# Substitutions in a nanobody against a Methanothrix plasmid stabilization protein

The nanobody covered a patch made of the target's N-terminal strand and the helices beside it, where hydrophobic side chains lie among lysines. The target was a plasmid stabilization system protein from an unclassified Methanothrix, possibly a single domain of it.

Target sequence: MSYDVLLSDAVSDYLKSQDRSRQKDILKHLYEMKVDPFKGDVMRLKPPLQRLYRKRIGSDRLLFSIRGEDVYLELMGDRSQIHGLAKRLERNRG

Starting nanobody: QVQLQESGGGLVQAGGSLRLSCAASGTTVSSNTMGWYRQAPGKEREFVAAIFSDGSTNYADSVKGRFTISRDNAKNTVYLQMNSLKPEDTAVYYCAVLRINYRLGRLLDYWGQGTQVTVSS

The two are predicted to dock like this:
Amino acid sequence: MSYDVLLSDAVSDYLKSQDRSRQKDILKHLYEMKVDPFKGDVMRLKPPLQRLYRKRIGSDRLLFSIRGEDVYLELMGDRSQIHGLAKRLERNRG
Amino acid sequence: QVQLQESGGGLVQAGGSLRLSCAASGTTVSSNTMGWYRQAPGKEREFVAAIFSDGSTNYADSVKGRFTISRDNAKNTVYLQMNSLKPEDTAVYYCAVLRINYRLGRLLDYWGQGTQVTVSS
Repeated sequence: MSYDVLLSDAVSDYLKSQDRSRQKDILKHLYEMKVDPFKGDVMRLKPPLQRLYRKRIGSDRLLFSIRGEDVYLELMGDRSQIHGLAKRLERNRG
Repeated sequence: QVQLQESGGGLVQAGGSLRLSCAASGTTVSSNTMGWYRQAPGKEREFVAAIFSDGSTNYADSVKGRFTISRDNAKNTVYLQMNSLKPEDTAVYYCAVLRINYRLGRLLDYWGQGTQVTVSS
């Protein structure tokens, strides 16, 4: 079983902005998520953000959601900023 | 049309070695990230190794130091050298092309048919 891994524009931009060594480390985690999105340091966020999961990748945090066999990579960034942006994302969804 | 054909699987005793091959057509192995995944009976498929277009590599922790991914660009072929094999390495091994399509916002993958590796104790 594998998942379709989908990247938001924000995650795509973040990944493209990293140096090569960092990009490869992040990509390794994404390749692992294709077959097991919950591998590693993953937790579900608390209400009202409970549709999101947070994965630690080194000093970064990756926020993602799952619908069926799709893993949608929503946001990536440092710990202190990403939670506030996630709240804004959820408010704008509706 | 991308096609991947794995070969080199078989039965081997624990501690032995095998070399898997993945012949590619419809794409160039040196221009892509190429990878290996495996699936044991009754288990979920798992990542094994990747080789990036610049030749650098990544490995799952369970195979580091025992497995080596490599490629031969002239033959358009990727290899997985498997040493010090253990019964838990028993699985079907799949070659994959792994690519990010930034326009579509998608991690694309294309898989081969797989080759069986069986490690007896």

All structures and binding changes described here came from computation, not experiment. Residues are numbered sequentially along each chain, without an antibody numbering scheme.

In the starting model, the nanobody's Thr33, Phe47, Ala50, Phe52 and Leu98 gathered around target Tyr31, while framework residues Tyr37 and Arg45 rested on target Val35. CDR2 faced target Lys24 and Lys28. In CDR3, Gly105 and Leu107 paired their backbones with target Leu7 and Val5 along the strand.

## R106I

Arg106 in CDR3 formed a salt bridge with target Asp4 and lay against Leu6. The modeling suggested that R106I loosened binding relative to the starting design. No reliable pose emerged, so losing the charge pair is only a possible explanation. Arginine was retained.

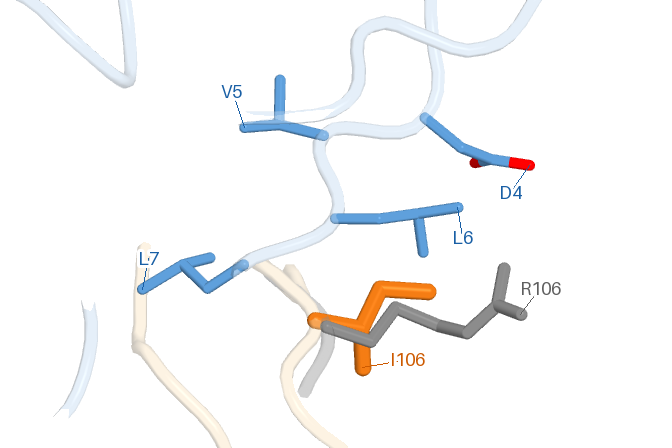
R106I near target Asp4 to Leu7, with the old side chain gray, the new one orange and target residues blue. Only one of the repeated predictions is pictured each time, with dashes for its possible hydrogen bonds; only those that persist from model to model count as bonds in the text.

## I100Q

Ile100 in CDR3 rested on target Leu27. Benchmarked against the starting design, the I100Q variant ranked far lower for predicted binding and was dropped. Its placement was uncertain, but a polar amide probably suited these hydrophobic surroundings poorly.

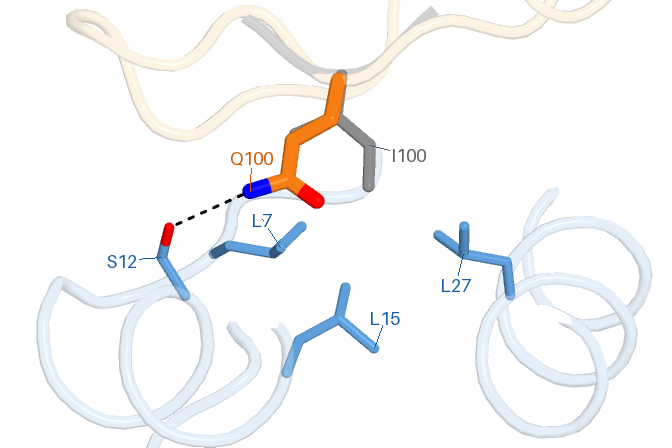
I100Q with target Leu7, Ser12, Leu15 and Leu27.

## Y102R

Tyr102 in CDR3 lay against target Ser12 and Lys16. With Y102R, the modeled complex seemed much more loosely bound than the start, so tyrosine stayed. The variant could not be placed with confidence, though a positive charge beside Lys16 may have been repelled.

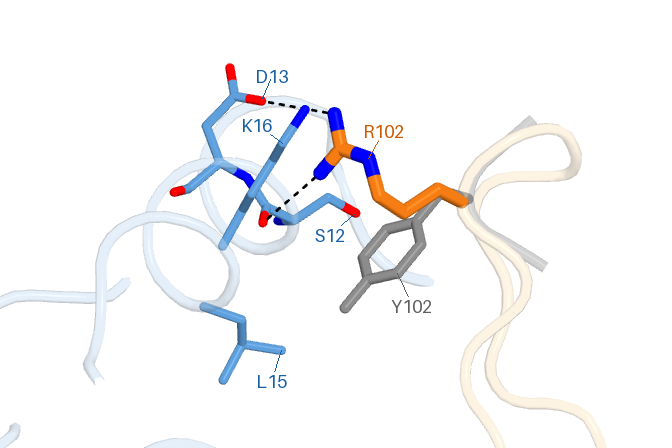
Y102R with target Ser12, Asp13, Leu15 and Lys16.

## D109A

Asp109 in CDR3 pressed against target Lys34 and formed a salt bridge with it. D109A was expected to strengthen the complex greatly over the start, and it became the best design so far.

Alanine only grazed Lys34, while the backbone of nanobody Leu107 gained a hydrogen bond to that lysine. Removing the carboxylate may have freed Lys34 for this bond. An exposed salt bridge can be worth little, because both partners give up water to form it.

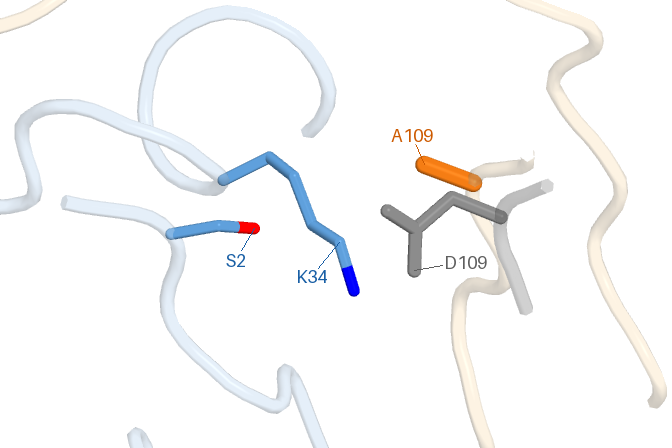
D109A with target Ser2 and Lys34.

## F52E

Phe52 in CDR2 touched target Lys24, Leu27 and Tyr31. The modeled complex suggested that F52E tightened binding relative to the D109A design, making F52E/D109A the best design so far.

Glu52 lay against Tyr31 and hydrogen-bonded to it, and nanobody Thr33 gained a bond to the same tyrosine. Around target Lys24, Asp54 and Ser56 lost their polar links, while the Thr57 backbone and Asn58 made new contacts. Glutamate probably offered a good acceptor for the tyrosine hydroxyl and a charge suited to this basic surface.

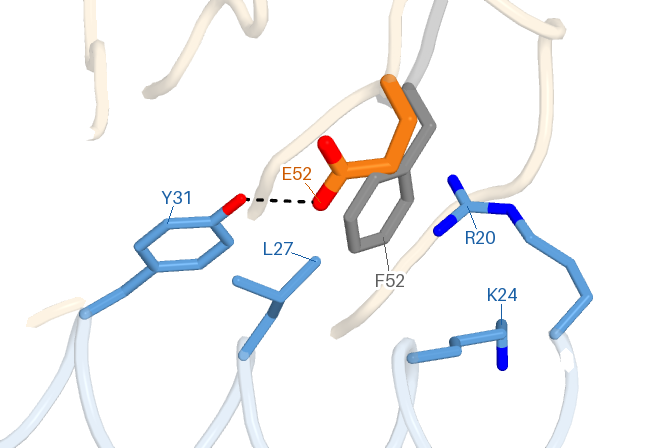
F52E with target Arg20, Lys24, Leu27 and Tyr31.

## Y102Q

Tyr102 still met target Ser12 and Lys16. Against F52E/D109A, the Y102Q variant ranked about equally for predicted binding and was not adopted. Glutamine lay along Lys16 and hydrogen-bonded to it, while the bond from nanobody Thr33 to target Tyr31 disappeared. A neutral side chain that reached the lysine could apparently stand in for the ring.

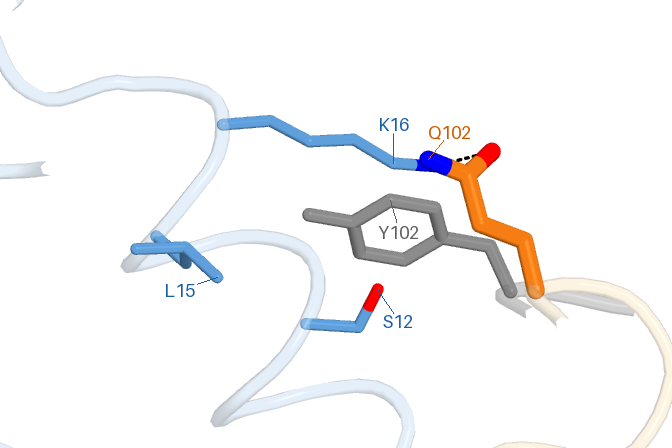
Y102Q with target Ser12, Leu15 and Lys16.

## E52N

Glu52 touched and hydrogen-bonded to target Tyr31. With E52N, the modeled complex seemed far more loosely bound than the best design so far, and glutamate was kept.

The nanobody shifted, bringing Asn52 against target Lys28 and Asp54 into a salt bridge with that lysine. Nanobody Thr33 and Tyr37 lost their hydrogen bonds to Tyr31, and Tyr37 also left target Val35. The shorter, neutral side chain probably could not hold the loop against Tyr31.

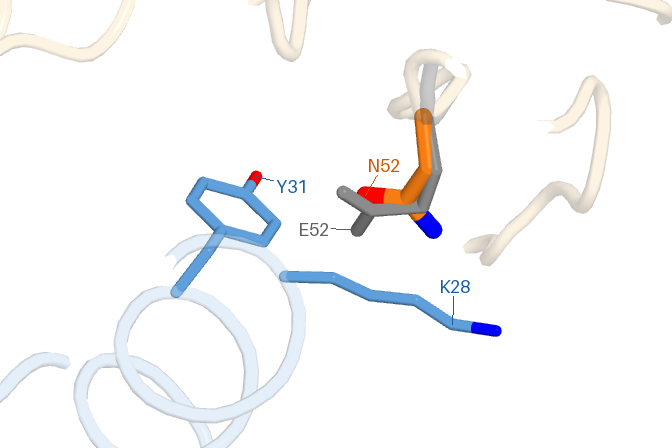
E52N with target Lys28 and Tyr31, the old binder superimposed on the new pose.

## D54L

Asp54 in CDR2 by then formed a salt bridge with target Arg20. D54L was expected to weaken the complex relative to F52E/D109A and was set aside. Leucine scarcely reached Arg20, and nanobody Thr33, Glu52 and Ser56 lost contacts with target Tyr31 or Lys24, although Trp111 met target Ser2. Unlike the pair at position 109, this salt bridge seemed useful, perhaps because it steadied CDR2.

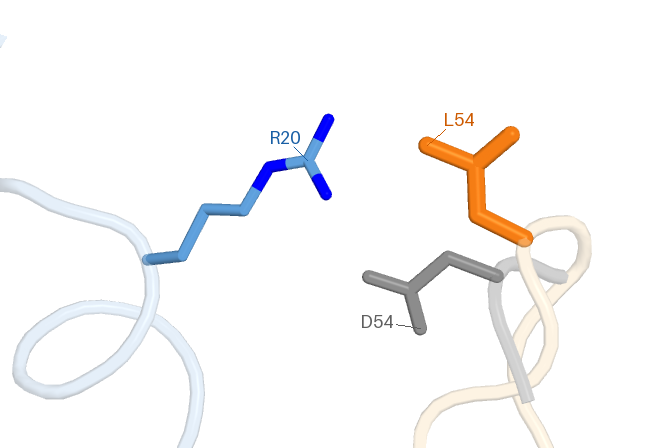
D54L beside target Arg20.

## T57D

Thr57 in CDR2 hydrogen-bonded to target Lys24 through its backbone. The model suggested that T57D left binding about the same as in the best design so far, so threonine stayed. Aspartate kept that bond, while nanobody Ser56 left Lys24 and Trp111 touched target Ser2. The side chain probably mattered little because the main chain made the contact.

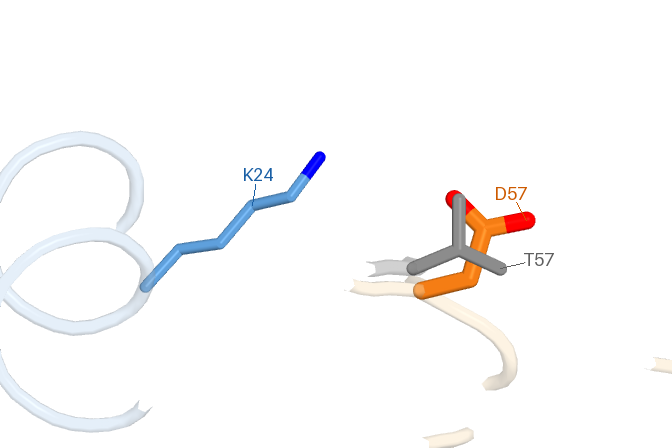
T57D beside target Lys24.

## R106F

In the best design so far, Arg106 lay against target Leu6 without its earlier salt bridge. Benchmarked against that design, the R106F variant ranked far lower for predicted binding and was discarded. There was no dependable pose to interpret, but a rigid ring may have fitted the strand less well than flexible arginine.

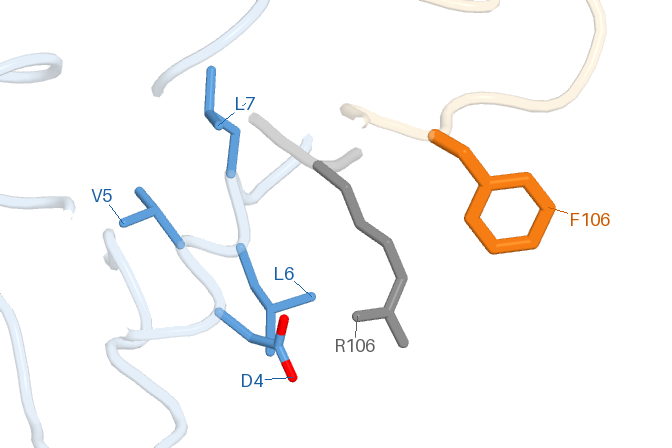
R106F laid onto the earlier design's pose, with target Asp4 to Leu7.

## E52V

Glu52 supplied both a hydrogen bond and close contact to target Tyr31. With E52V, the modeled complex seemed much more loosely bound than F52E/D109A, which remained in place. Valine made no lasting contact, and nanobody Ser56 and Asn58 lost interactions with target Lys24. Together with E52N, this suggested that the position needed enough length to reach Tyr31, which phenylalanine and glutamate both had.

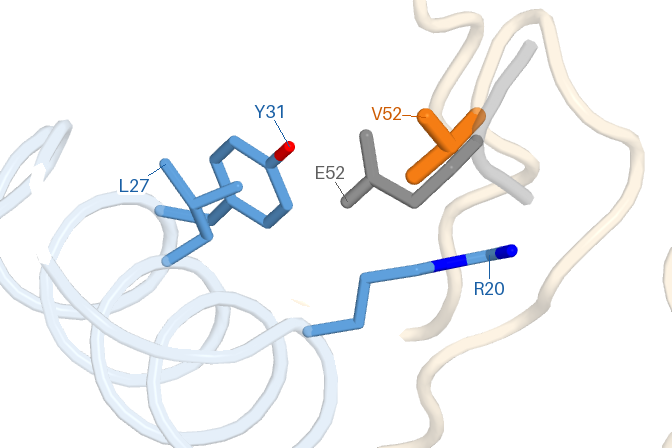
E52V with target Arg20, Leu27 and Tyr31.

## I100D

Ile100 now rested on target Leu7. I100D was expected to weaken the complex greatly relative to the best design so far, and it was not kept.

Aspartate found no stable partner, and nanobody Thr33, Glu52 and Ser56 lost contacts with target Tyr31 or Lys24. Nanobody Leu108 and Trp111 met target Asp4 and Ser2, while Glu44 came close to the like-charged target Asp36. As with glutamine, a polar group was probably costly among the target's leucines.

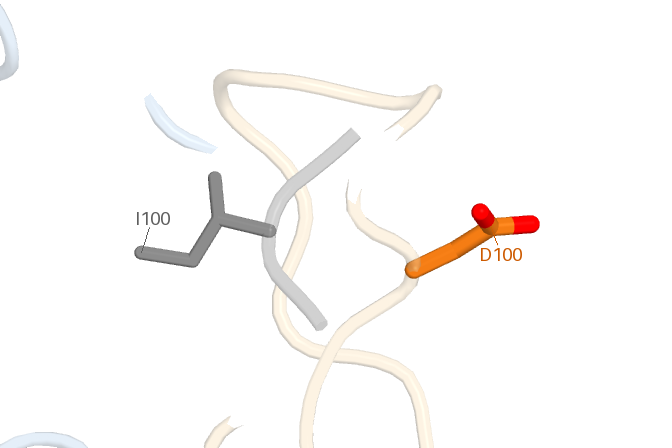
I100D with the old binder superimposed on the new pose and no target residue near enough to draw.

## R106E

Arg106 lay against target Leu6, near Asp4. The modeled complex suggested that R106E loosened binding sharply compared with F52E/D109A, so arginine stayed. Glutamate still touched Leu6. Elsewhere, nanobody Ser56 left target Lys24, and Lys64 moved away from the like-charged target Lys28. Those changes did not readily explain the drop, but repulsion from Asp4 may have contributed.

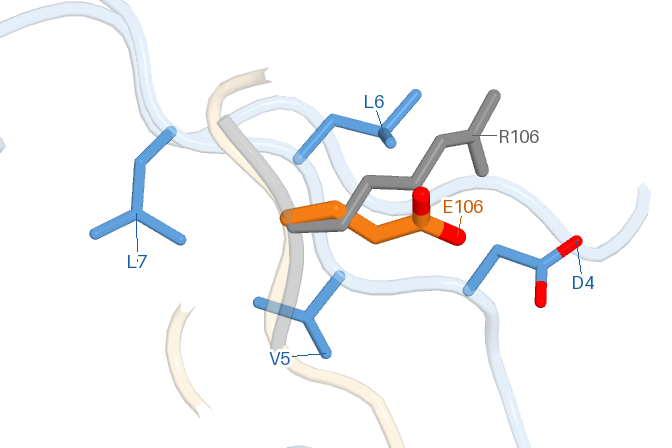
R106E with target Asp4 to Leu7.

## L107Y

Leu107 in CDR3 sat among target Val5, Leu30, Tyr31 and Lys34, with backbone hydrogen bonds to Val5 and Lys34. Against the best design so far, the L107Y variant ranked far lower for predicted binding and was dropped. Its pose was unresolved, but tyrosine was probably too large for this pocket.

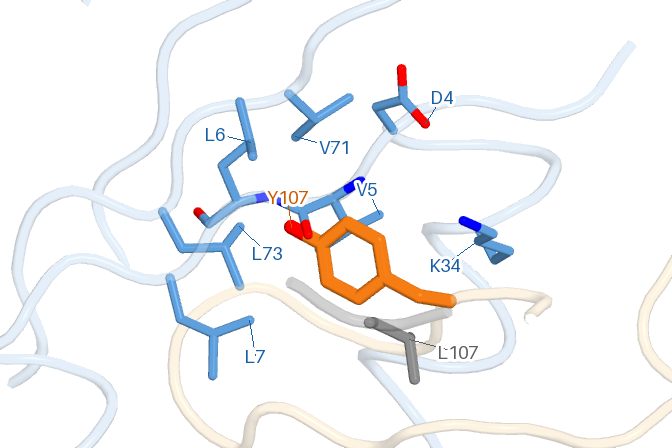
L107Y laid onto the earlier design's pose, with target Asp4 to Leu7, Lys34, Val71 and Leu73.

## L107I

Leu107 occupied that same pocket between the target's strand and helix. With L107I, the modeled complex seemed far more loosely bound than F52E/D109A, and leucine was retained. Isoleucine kept the backbone bonds and touched Val5, Leu7 and Leu30, but its side chain no longer lay against Tyr31 or Lys34. Since the two residues are isomers, the pocket appeared to select for shape as well as size.

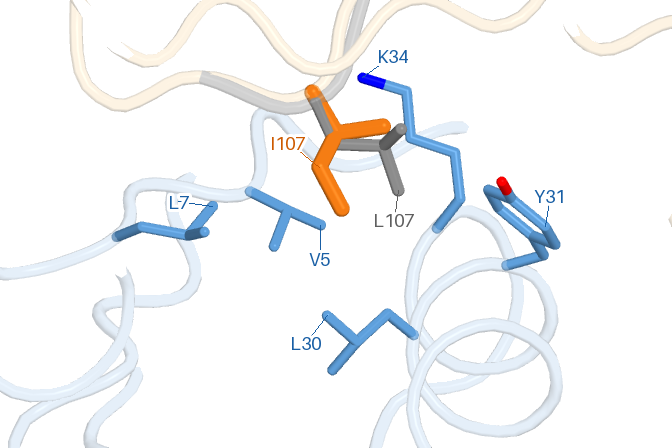
L107I with target Val5, Leu7, Leu30, Tyr31 and Lys34.

## R106I in the F52E/D109A design

Arg106, resting on target Leu6, was again replaced by isoleucine. Here R106I was expected to weaken the complex greatly relative to the best design so far, and it was set aside. Isoleucine kept the Leu6 contact, while nanobody Thr33 lost its bond to target Tyr31. Touching Leu6 was apparently not enough. A preference for positive charge near Asp4 would fit every substitution tried here, even without a persistent salt bridge.

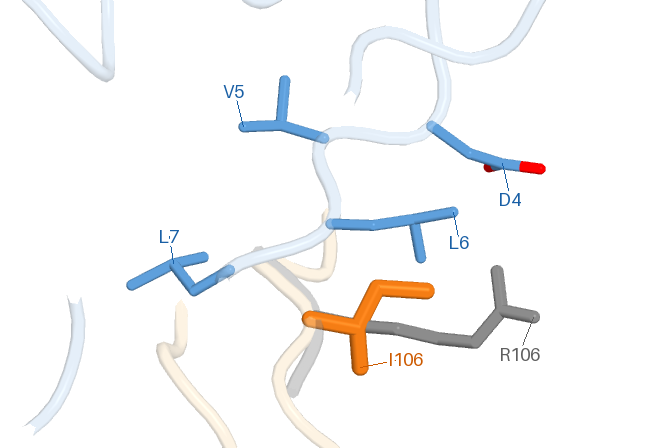
R106I with target Asp4, Val5, Leu6 and Leu7.

## Y102V

Tyr102 lay against target Ser12 and Lys16. The model suggested that Y102V loosened binding relative to F52E/D109A, so tyrosine stayed. Valine held no lasting contact, and nanobody Ser56 left target Lys24. It was probably too short to reach Lys16 as tyrosine and glutamine did.

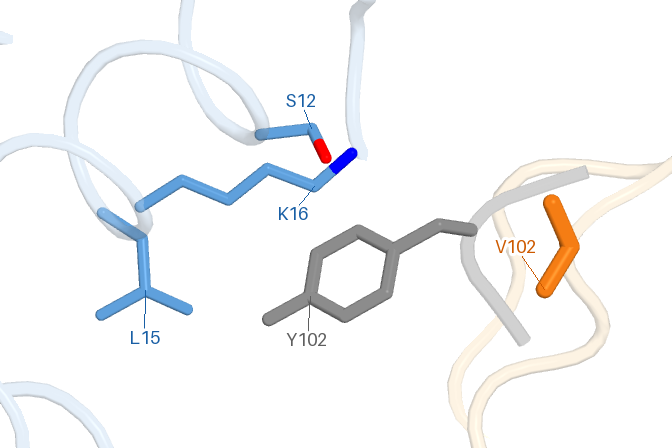
Y102V with target Ser12, Leu15 and Lys16.

## N101D

Asn101 in CDR3 had no persistent contact with the target. Benchmarked against F52E/D109A, the N101D variant ranked higher for predicted binding and was carried forward. Aspartate made no lasting contact either, so the interface did not explain the gain. Distant attraction to the target's basic residues or a change in loop shape may have contributed.

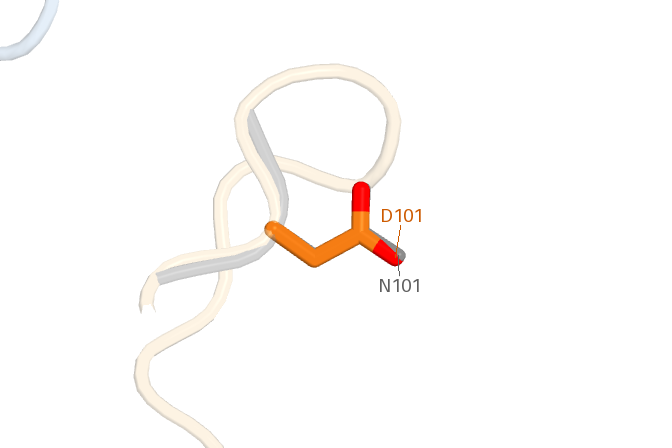
N101D, with no target residue near enough to draw.

## The F52E/N101D/D109A design

The best design overall carried F52E/N101D/D109A. It was predicted to bind far better than the start, with a confidently modeled interface.

Final nanobody: QVQLQESGGGLVQAGGSLRLSCAASGTTVSSNTMGWYRQAPGKEREFVAAIESDGSTNYADSVKGRFTISRDNAKNTVYLQMNSLKPEDTAVYYCAVLRIDYRLGRLLAYWGQGTQVTVSS

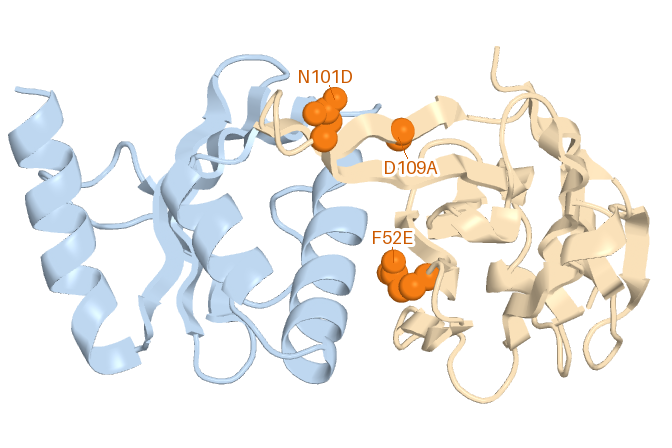
The final complex, with the target pale blue, the nanobody pale orange and the side chains changed from the start as orange spheres.

## What the predictions favored on this target

The modeled interface rested on target Tyr31 and the N-terminal strand. At Tyr31, the predictions favored glutamate at nanobody position 52, long enough to reach the ring and able to hydrogen-bond to it, over phenylalanine and especially over asparagine or valine. The surrounding Thr33, Tyr37, Phe47, Ala50 and Leu98 were never varied.

Along the strand, the favored design kept the backbone pairing of nanobody Gly105 and Leu107, with leucine in the pocket at 107 and arginine at 106. Every replacement at these two sites was predicted to bind more weakly, even the conservative L107I. Position 100 favored hydrophobic isoleucine over polar or charged groups. Position 102 favored a long, neutral side chain such as tyrosine or glutamine, with arginine and valine best avoided.

The predictions favored acidic residues only at particular sites on the nanobody. Aspartate was preferred at 54, opposite target Arg20, and for unclear reasons at 101. It made little difference at 57, and at 109 a small alanine that left target Lys34 available to the CDR3 backbone was strongly favored over the salt bridge.